Q: The target is an ABM domain-containing protein from the Terrabacteria group: MPFMIRFDQGTVTVEQYHAINQGLEDAGQGNPVGREYHVGYIEDDGRLSVVDIWDSMENFETFGETLLPVLEAVGADAGEPRILPVDNIILGQ

The starting antibody Fv, numbered sequentially along each chain, is: VH: EVQLQQSGVELVRAGSSVKMSCKASGYDFIKHRINWVKQRPGQGLEWIGYNAPIFSYTTYNEKFKGKTTLTVDKSSNTAYMQLRSLTSEDSAVYFCARGGRKDKRSAWDYWGQGTTLTVSS VL: DIQMTQIPSSLSASLGDRVSISCRASQDIDDDLNWYQQKPDGTIKLLIYFADNLESGVPSRFSGSGSGTDYSLTISNLEQEDIATYFCQQDYDDTATFGGGTKLEIK

This is the structural model for those sequences.
Amino acid sequence: MPFMIRFDQGTVTVEQYHAINQGLEDAGQGNPVGREYHVGYIEDDGRLSVVDIWDSMENFETFGETLLPVLEAVGADAGEPRILPVDNIILGQ
Amino acid sequence: EVQLQQSGVELVRAGSSVKMSCKASGYDFIKHRINWVKQRPGQGLEWIGYNAPIFSYTTYNEKFKGKTTLTVDKSSNTAYMQLRSLTSEDSAVYFCARGGRKDKRSAWDYWGQGTTLTVSS
Amino acid sequence: DIQMTQIPSSLSASLGDRVSISCRASQDIDDDLNWYQQKPDGTIKLLIYFADNLESGVPSRFSGSGSGTDYSLTISNLEQEDIATYFCQQDYDDTATFGGGTKLEIK
């Protein structure tokens, strides 16, 4: 059962977001197992928030083992994620 | 050495609440789930829920949602379970167990010693 | 919810015997099936993970098998220390369900 993960409670900047993505790439987790979609979006106040779709909580927790050290190294505060079960996904064209 | 040390025996009155602890040591606390299990005398094991400390995520068995609250304190490597509105049905041994992650997937490889709860009328 | 049916509920055997315990899931659980031993003093330990992988430090007389919905724990050459209650557990879909347990006694 897929889950939606929202990182929208932090204070991540656009610059930090790109540094985080680079850190994940450097650790071999640019395309982690089980992440079906990743959307980085800009809030009205300029902060960057994320919506992910993960195929399982187990894969998301495994990814966390790489994500948390990368966040610390960048000095980014992504906040605690909001985790919601997905009822349906309709793909675009 | 991985250890899960649970709090001591609880004797409480019906209608009250209790909070028991599970202190983890010997591993990186945030990298593993802590599961909670109920075992009534002479009965099998019943899963209550887990905390995932890495993201402060909690999942409950639906049966226990109104009865229990599962929390973690990352600074003390301790998981807590609170049971409320206690009845004699809550008298049981309660276990915590670490979820395996790496090559064991979700297997529960280390267990606490159990906390015995007795609810008196 | 995934239901786990474990049989038998109790078992009496002799030292040196070979016994098997059956566990059936209500749906395919993709080998995400574990076996636990609870000693008479109440302590619990993992025996087998992911259907057939032996946990470190567990004697090789324990083995797991099965796939899909049907799984088994086999204990060969029963020893006195094997007196315990055995539980299967699925951990497939972010929930956990235990079988009803099998209490093993030595005659």

A: All structures and binding changes here are computed predictions, not laboratory measurements.

Q: Is VH R105K predicted to bind more tightly or more loosely than the start, our first reference?

A: Neither; predicted affinity is about the same, so the reference stays. Neither side chain holds a steady target contact from this CDR-H3 position. Elsewhere, VL D94 meets target F3, while VH S56 loses its hydrogen bond to target E80.

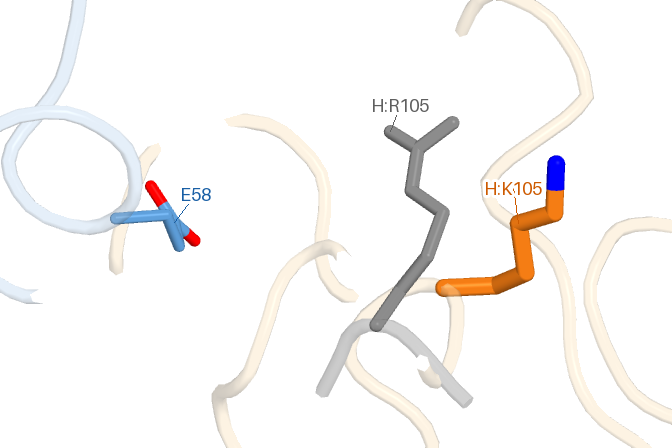
VH R105K is shown near target E58, with the old side chain gray, the new one orange and the target blue. Here and below, any dashes link polar atoms that lie close in one sampled model; a bond that most other predictions lack is treated as absent in the text.

Q: In the model, does VH R33P + I54F + Y57F tighten or loosen the complex?

A: It loosens the modelled complex greatly and is dropped. In the reference, VH R33 in CDR-H1 forms a salt bridge with target E61. In CDR-H2, VH I54 lies against target E61, G64, E65 and L68, and VH Y57 against target M57 and I83. The candidate cannot be placed reliably, and no single substitution can be blamed.

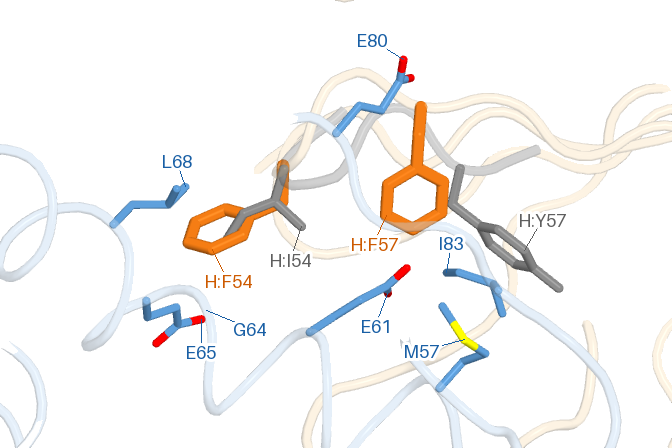
VH I54F + Y57F are shown with target M57, E61, G64, E65, L68 and I83.

Q: Is VH F55W likely to gain or lose affinity?

A: It is predicted to gain, and becomes the reference. This CDR-H2 position keeps target F7, F60, G64 and P81, gives up L67 and adds E61, L68 and I83. Tryptophan also donates a hydrogen bond to the backbone of target F60, which phenylalanine cannot do. That bond and the broader ring probably suit this mostly hydrophobic patch.

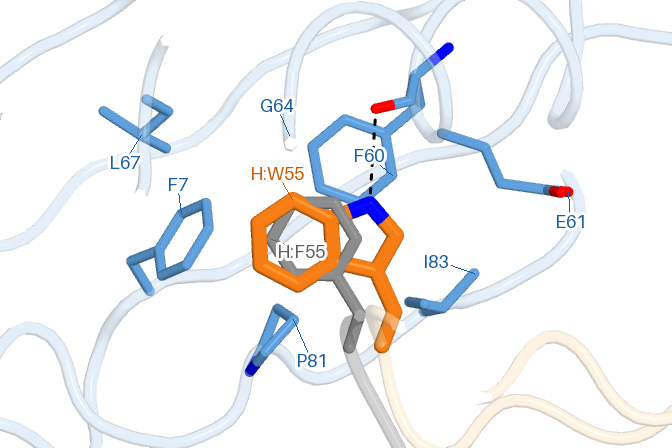
VH F55W is shown among target F7, F60, E61, G64, L67, P81 and I83.

Q: Is VH S56R good or bad news for binding?

A: The prediction is neutral news, and the reference stands. Serine in CDR-H2 only grazes target E80 here, whereas arginine forms a salt bridge with it. The pairing may barely repay the cost of displacing water from both charges.

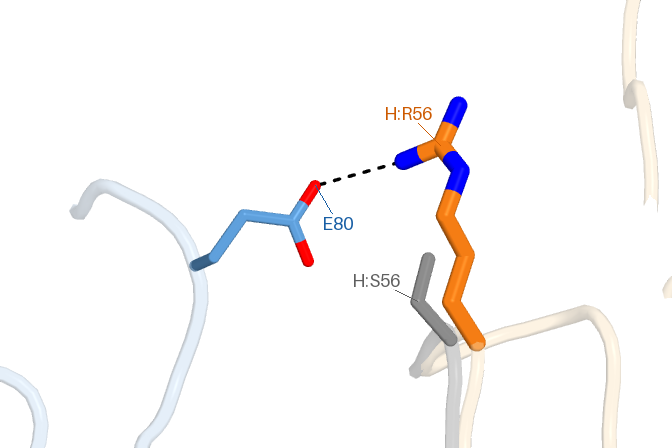
VH S56R is shown beside target E80.

Q: Is the predicted effect of VH R33W on affinity positive, negative or null?

A: Strongly negative in the model, so arginine stays. Tryptophan cannot reproduce its salt bridge with target E61. Lost charge or added bulk could be responsible, but there is no dependable pose to inspect.

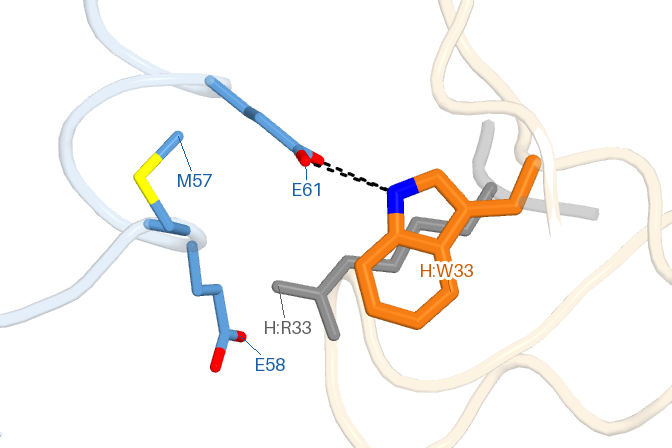
VH R33W is shown with target M57, E58 and E61.

Q: Against the reference, is VH K31Y a tighter or a looser binder?

A: Tighter, by prediction, and it is carried forward. Both lysine and tyrosine rest against target E65 from CDR-H1, but the ring may offer a broader surface. CDR-H3 contacts shift too: VH R101 gains packing with target E65 and loses a hydrogen bond to target T62, while VH R105 gains packing with target E58 and a salt bridge to target E61. The benefit may be partly indirect.

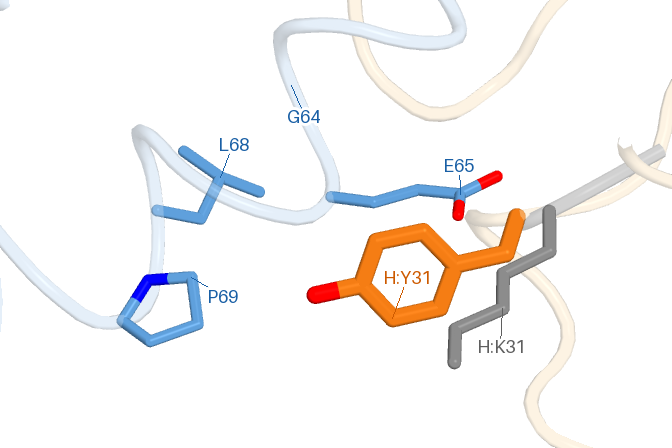
VH K31Y is shown with target G64, E65, L68 and P69.

Q: Does VH Y57E tighten or loosen the modelled complex?

A: It loosens it sharply in the model and is discarded. Glutamate keeps tyrosine's contact with target M57, loses target I83 and puts a negative charge near target E61, probably causing repulsion. New CDR-H3 contacts with target E58, T62 and E65 accompany losses at VH R33, S56 and R101.

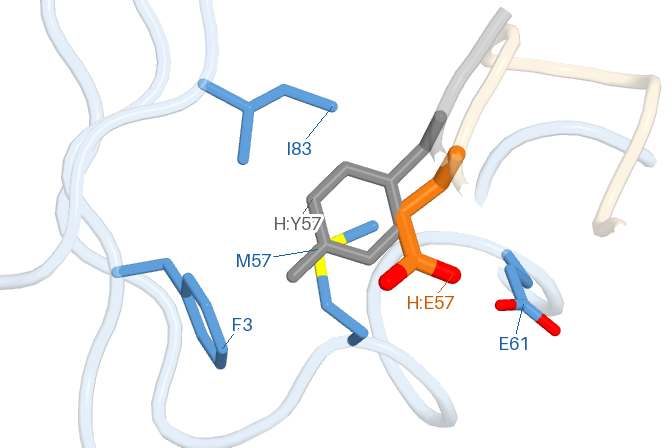
VH Y57E is shown with target F3, M57, E61 and I83.

Q: Should VH W55H be expected to gain or lose affinity?

A: A large loss is expected, so tryptophan remains. The candidate has no trustworthy placement. Presumably the smaller, more polar histidine cannot cover the patch that tryptophan spans, including target F7, F60, P81 and I83.

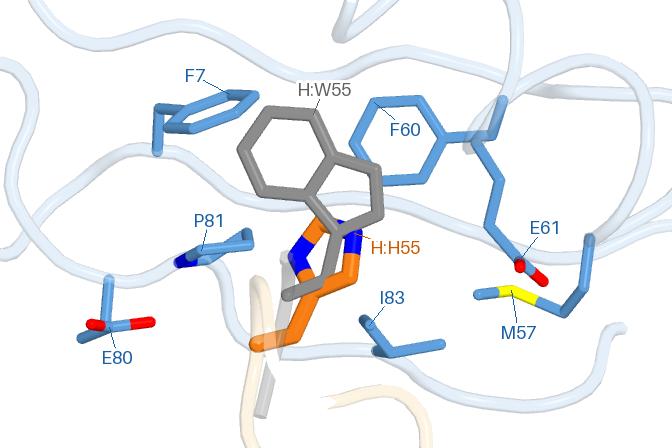
VH W55H, laid onto the earlier design's pose, is shown with target F7, F60, E61, P81 and I83.

Q: What is the news for binding with VH K102Y?

A: Predicted binding suffers, and lysine is kept. Lysine in CDR-H3 only brushes target E65, whereas tyrosine lies against it and adds a hydrogen bond. However, VH R105 loses its salt bridges to target E61 and E65, which may outweigh the local gain.

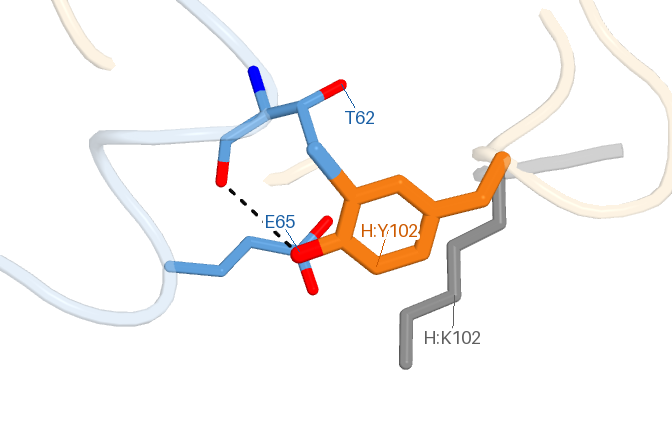
VH K102Y is shown with target T62 and E65.

Q: Is the effect of VH Y31L + Y57F + R101L positive, negative or null?

A: Very negative for predicted affinity, so the reference holds. There, VH Y31 and R101 both touch target E65, the arginine also forming a salt bridge, and VH Y57 covers target M57 and I83. Losing that charge pair is a plausible cost, but the pose is uncertain and the three effects cannot be separated.

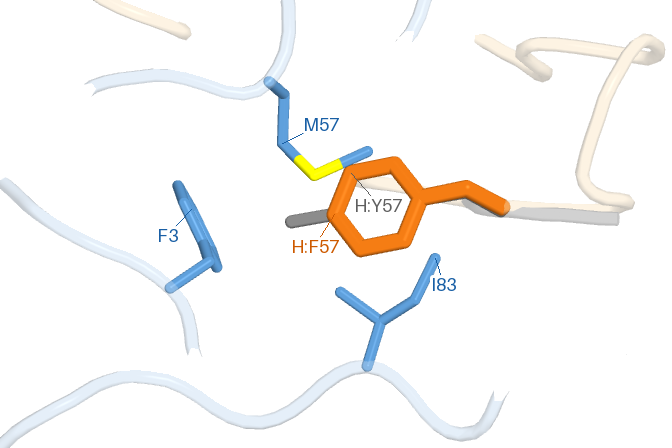
VH Y57F is shown with target F3, M57 and I83.

Q: Does VH S106M + VH W108M + VL D91N make a tighter or a looser binder?

A: A tighter one in the prediction, and it becomes the reference. In CDR-H3, VH M106 settles against target E58, which serine hardly reaches. VH position 108 and VL position 91, in CDR-L3, have no stable target contact before or after. VH R105 trades its bonds to target E61, T62 and E65 for a salt bridge with target E58, and VL D94 gains contact with target M57. Credit belongs only to the set.

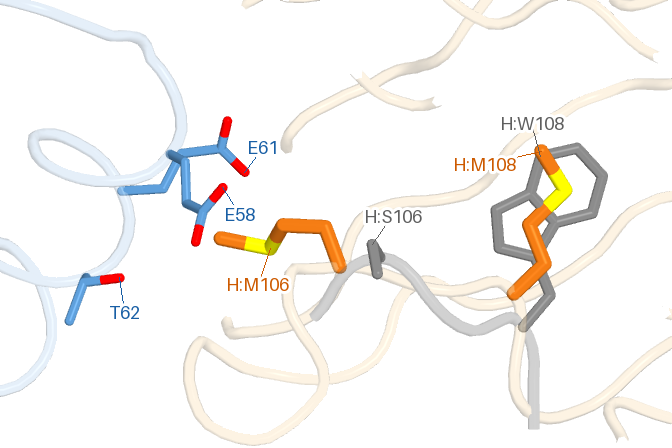
VH S106M + W108M are shown with target E58, E61 and T62.

Q: In the model, does VH Y31H tighten or loosen the complex?

A: The modelled complex loosens, so tyrosine stays. Both rings sit against target E65, and the contacts do not explain the difference.

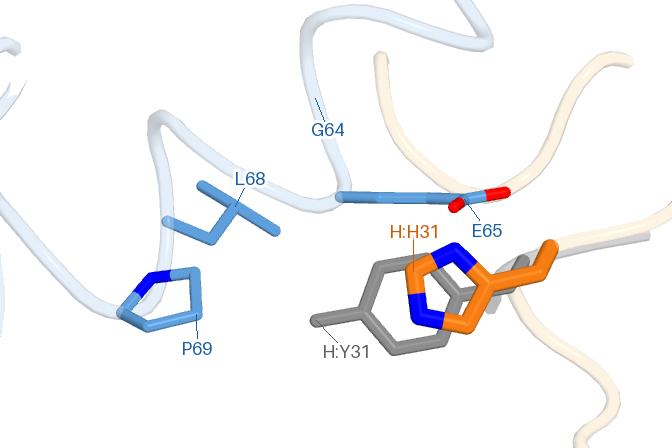
VH Y31H is shown with target G64, E65, L68 and P69.

Q: Is VH R33Q likely to gain or lose affinity?

A: It is predicted to lose a great deal and is set aside. Glutamine still lies against target E61, but a hydrogen bond replaces arginine's salt bridge. This suggests that the positive charge itself matters.

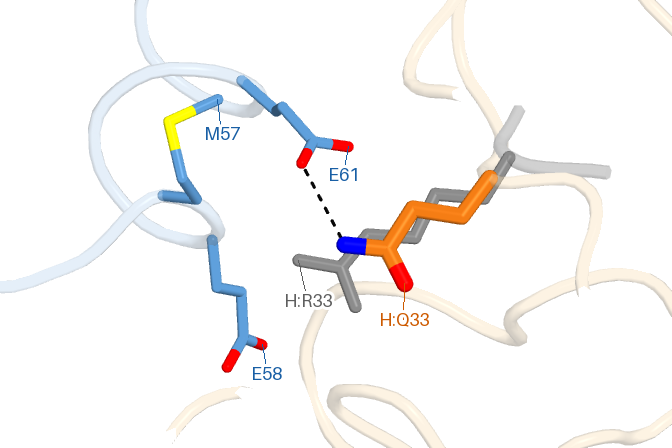
VH R33Q is shown with target M57, E58 and E61.

Q: Is VH Y57V good or bad news for binding?

A: Bad news: predicted binding falls steeply, and tyrosine is retained. Valine scarcely reaches target M57 and I83, which the ring covers. VH W55 also loses target I83, and VL D94 loses target M57. Hydrophobic character without reach seems insufficient.

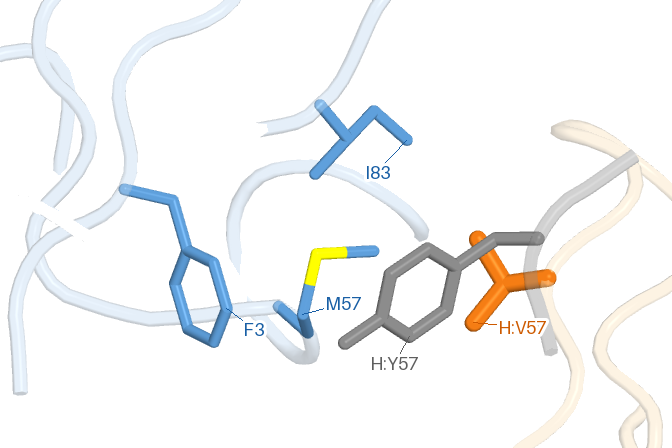
VH Y57V is shown with target F3, M57 and I83.

Q: Is the effect of VH S56L on affinity positive, negative or null?

A: About null, as computed, leaving the reference unchanged. Leucine exchanges serine's hydrogen bond to target E80 for packing against the same residue, apparently an even trade.

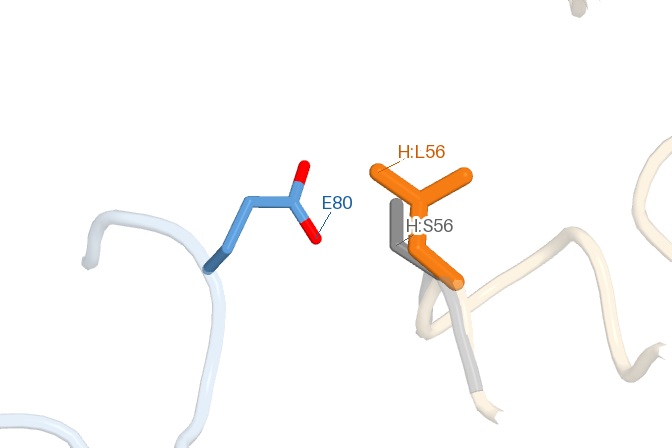
VH S56L is shown beside target E80.

Q: Which design comes out best overall?

A: The one carrying VH K31Y + F55W + S106M + W108M and VL D91N, predicted to bind far better than the start: VH: EVQLQQSGVELVRAGSSVKMSCKASGYDFIYHRINWVKQRPGQGLEWIGYNAPIWSYTTYNEKFKGKTTLTVDKSSNTAYMQLRSLTSEDSAVYFCARGGRKDKRMAMDYWGQGTTLTVSS VL: DIQMTQIPSSLSASLGDRVSISCRASQDIDDDLNWYQQKPDGTIKLLIYFADNLESGVPSRFSGSGSGTDYSLTISNLEQEDIATYFCQQNYDDTATFGGGTKLEIK

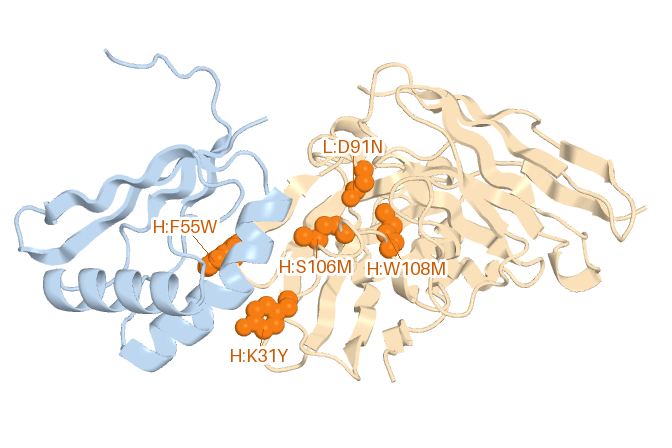
The whole final complex is shown with the target pale blue, the binder pale orange and the side chains that differ from the start as orange spheres.

Q: What does this target want from a binder?

A: The predictions favor large aromatic side chains on its hydrophobic patch: tryptophan at VH 55, with its hydrogen bond to the target F60 backbone, and tyrosine at VH 57, spanning target M57 and I83. VH I54 adds packing alongside.

Along the acidic helix, they favor arginine at VH 33 facing target E61 and tyrosine at VH 31 against target E65. In the confidently modelled final interface, VH R101 pairs with target E65, while VH R105 and M106 engage target E58, though their individual worth is unresolved. VH 56 accepts serine, arginine or leucine about equally.

The predictions argue against removing the charge at VH 33, shrinking the aromatic side chains at VH 31, 55 or 57, placing an acid at VH 57 near target E61, or adding a CDR-H3 contact that costs neighboring salt bridges without replacing them.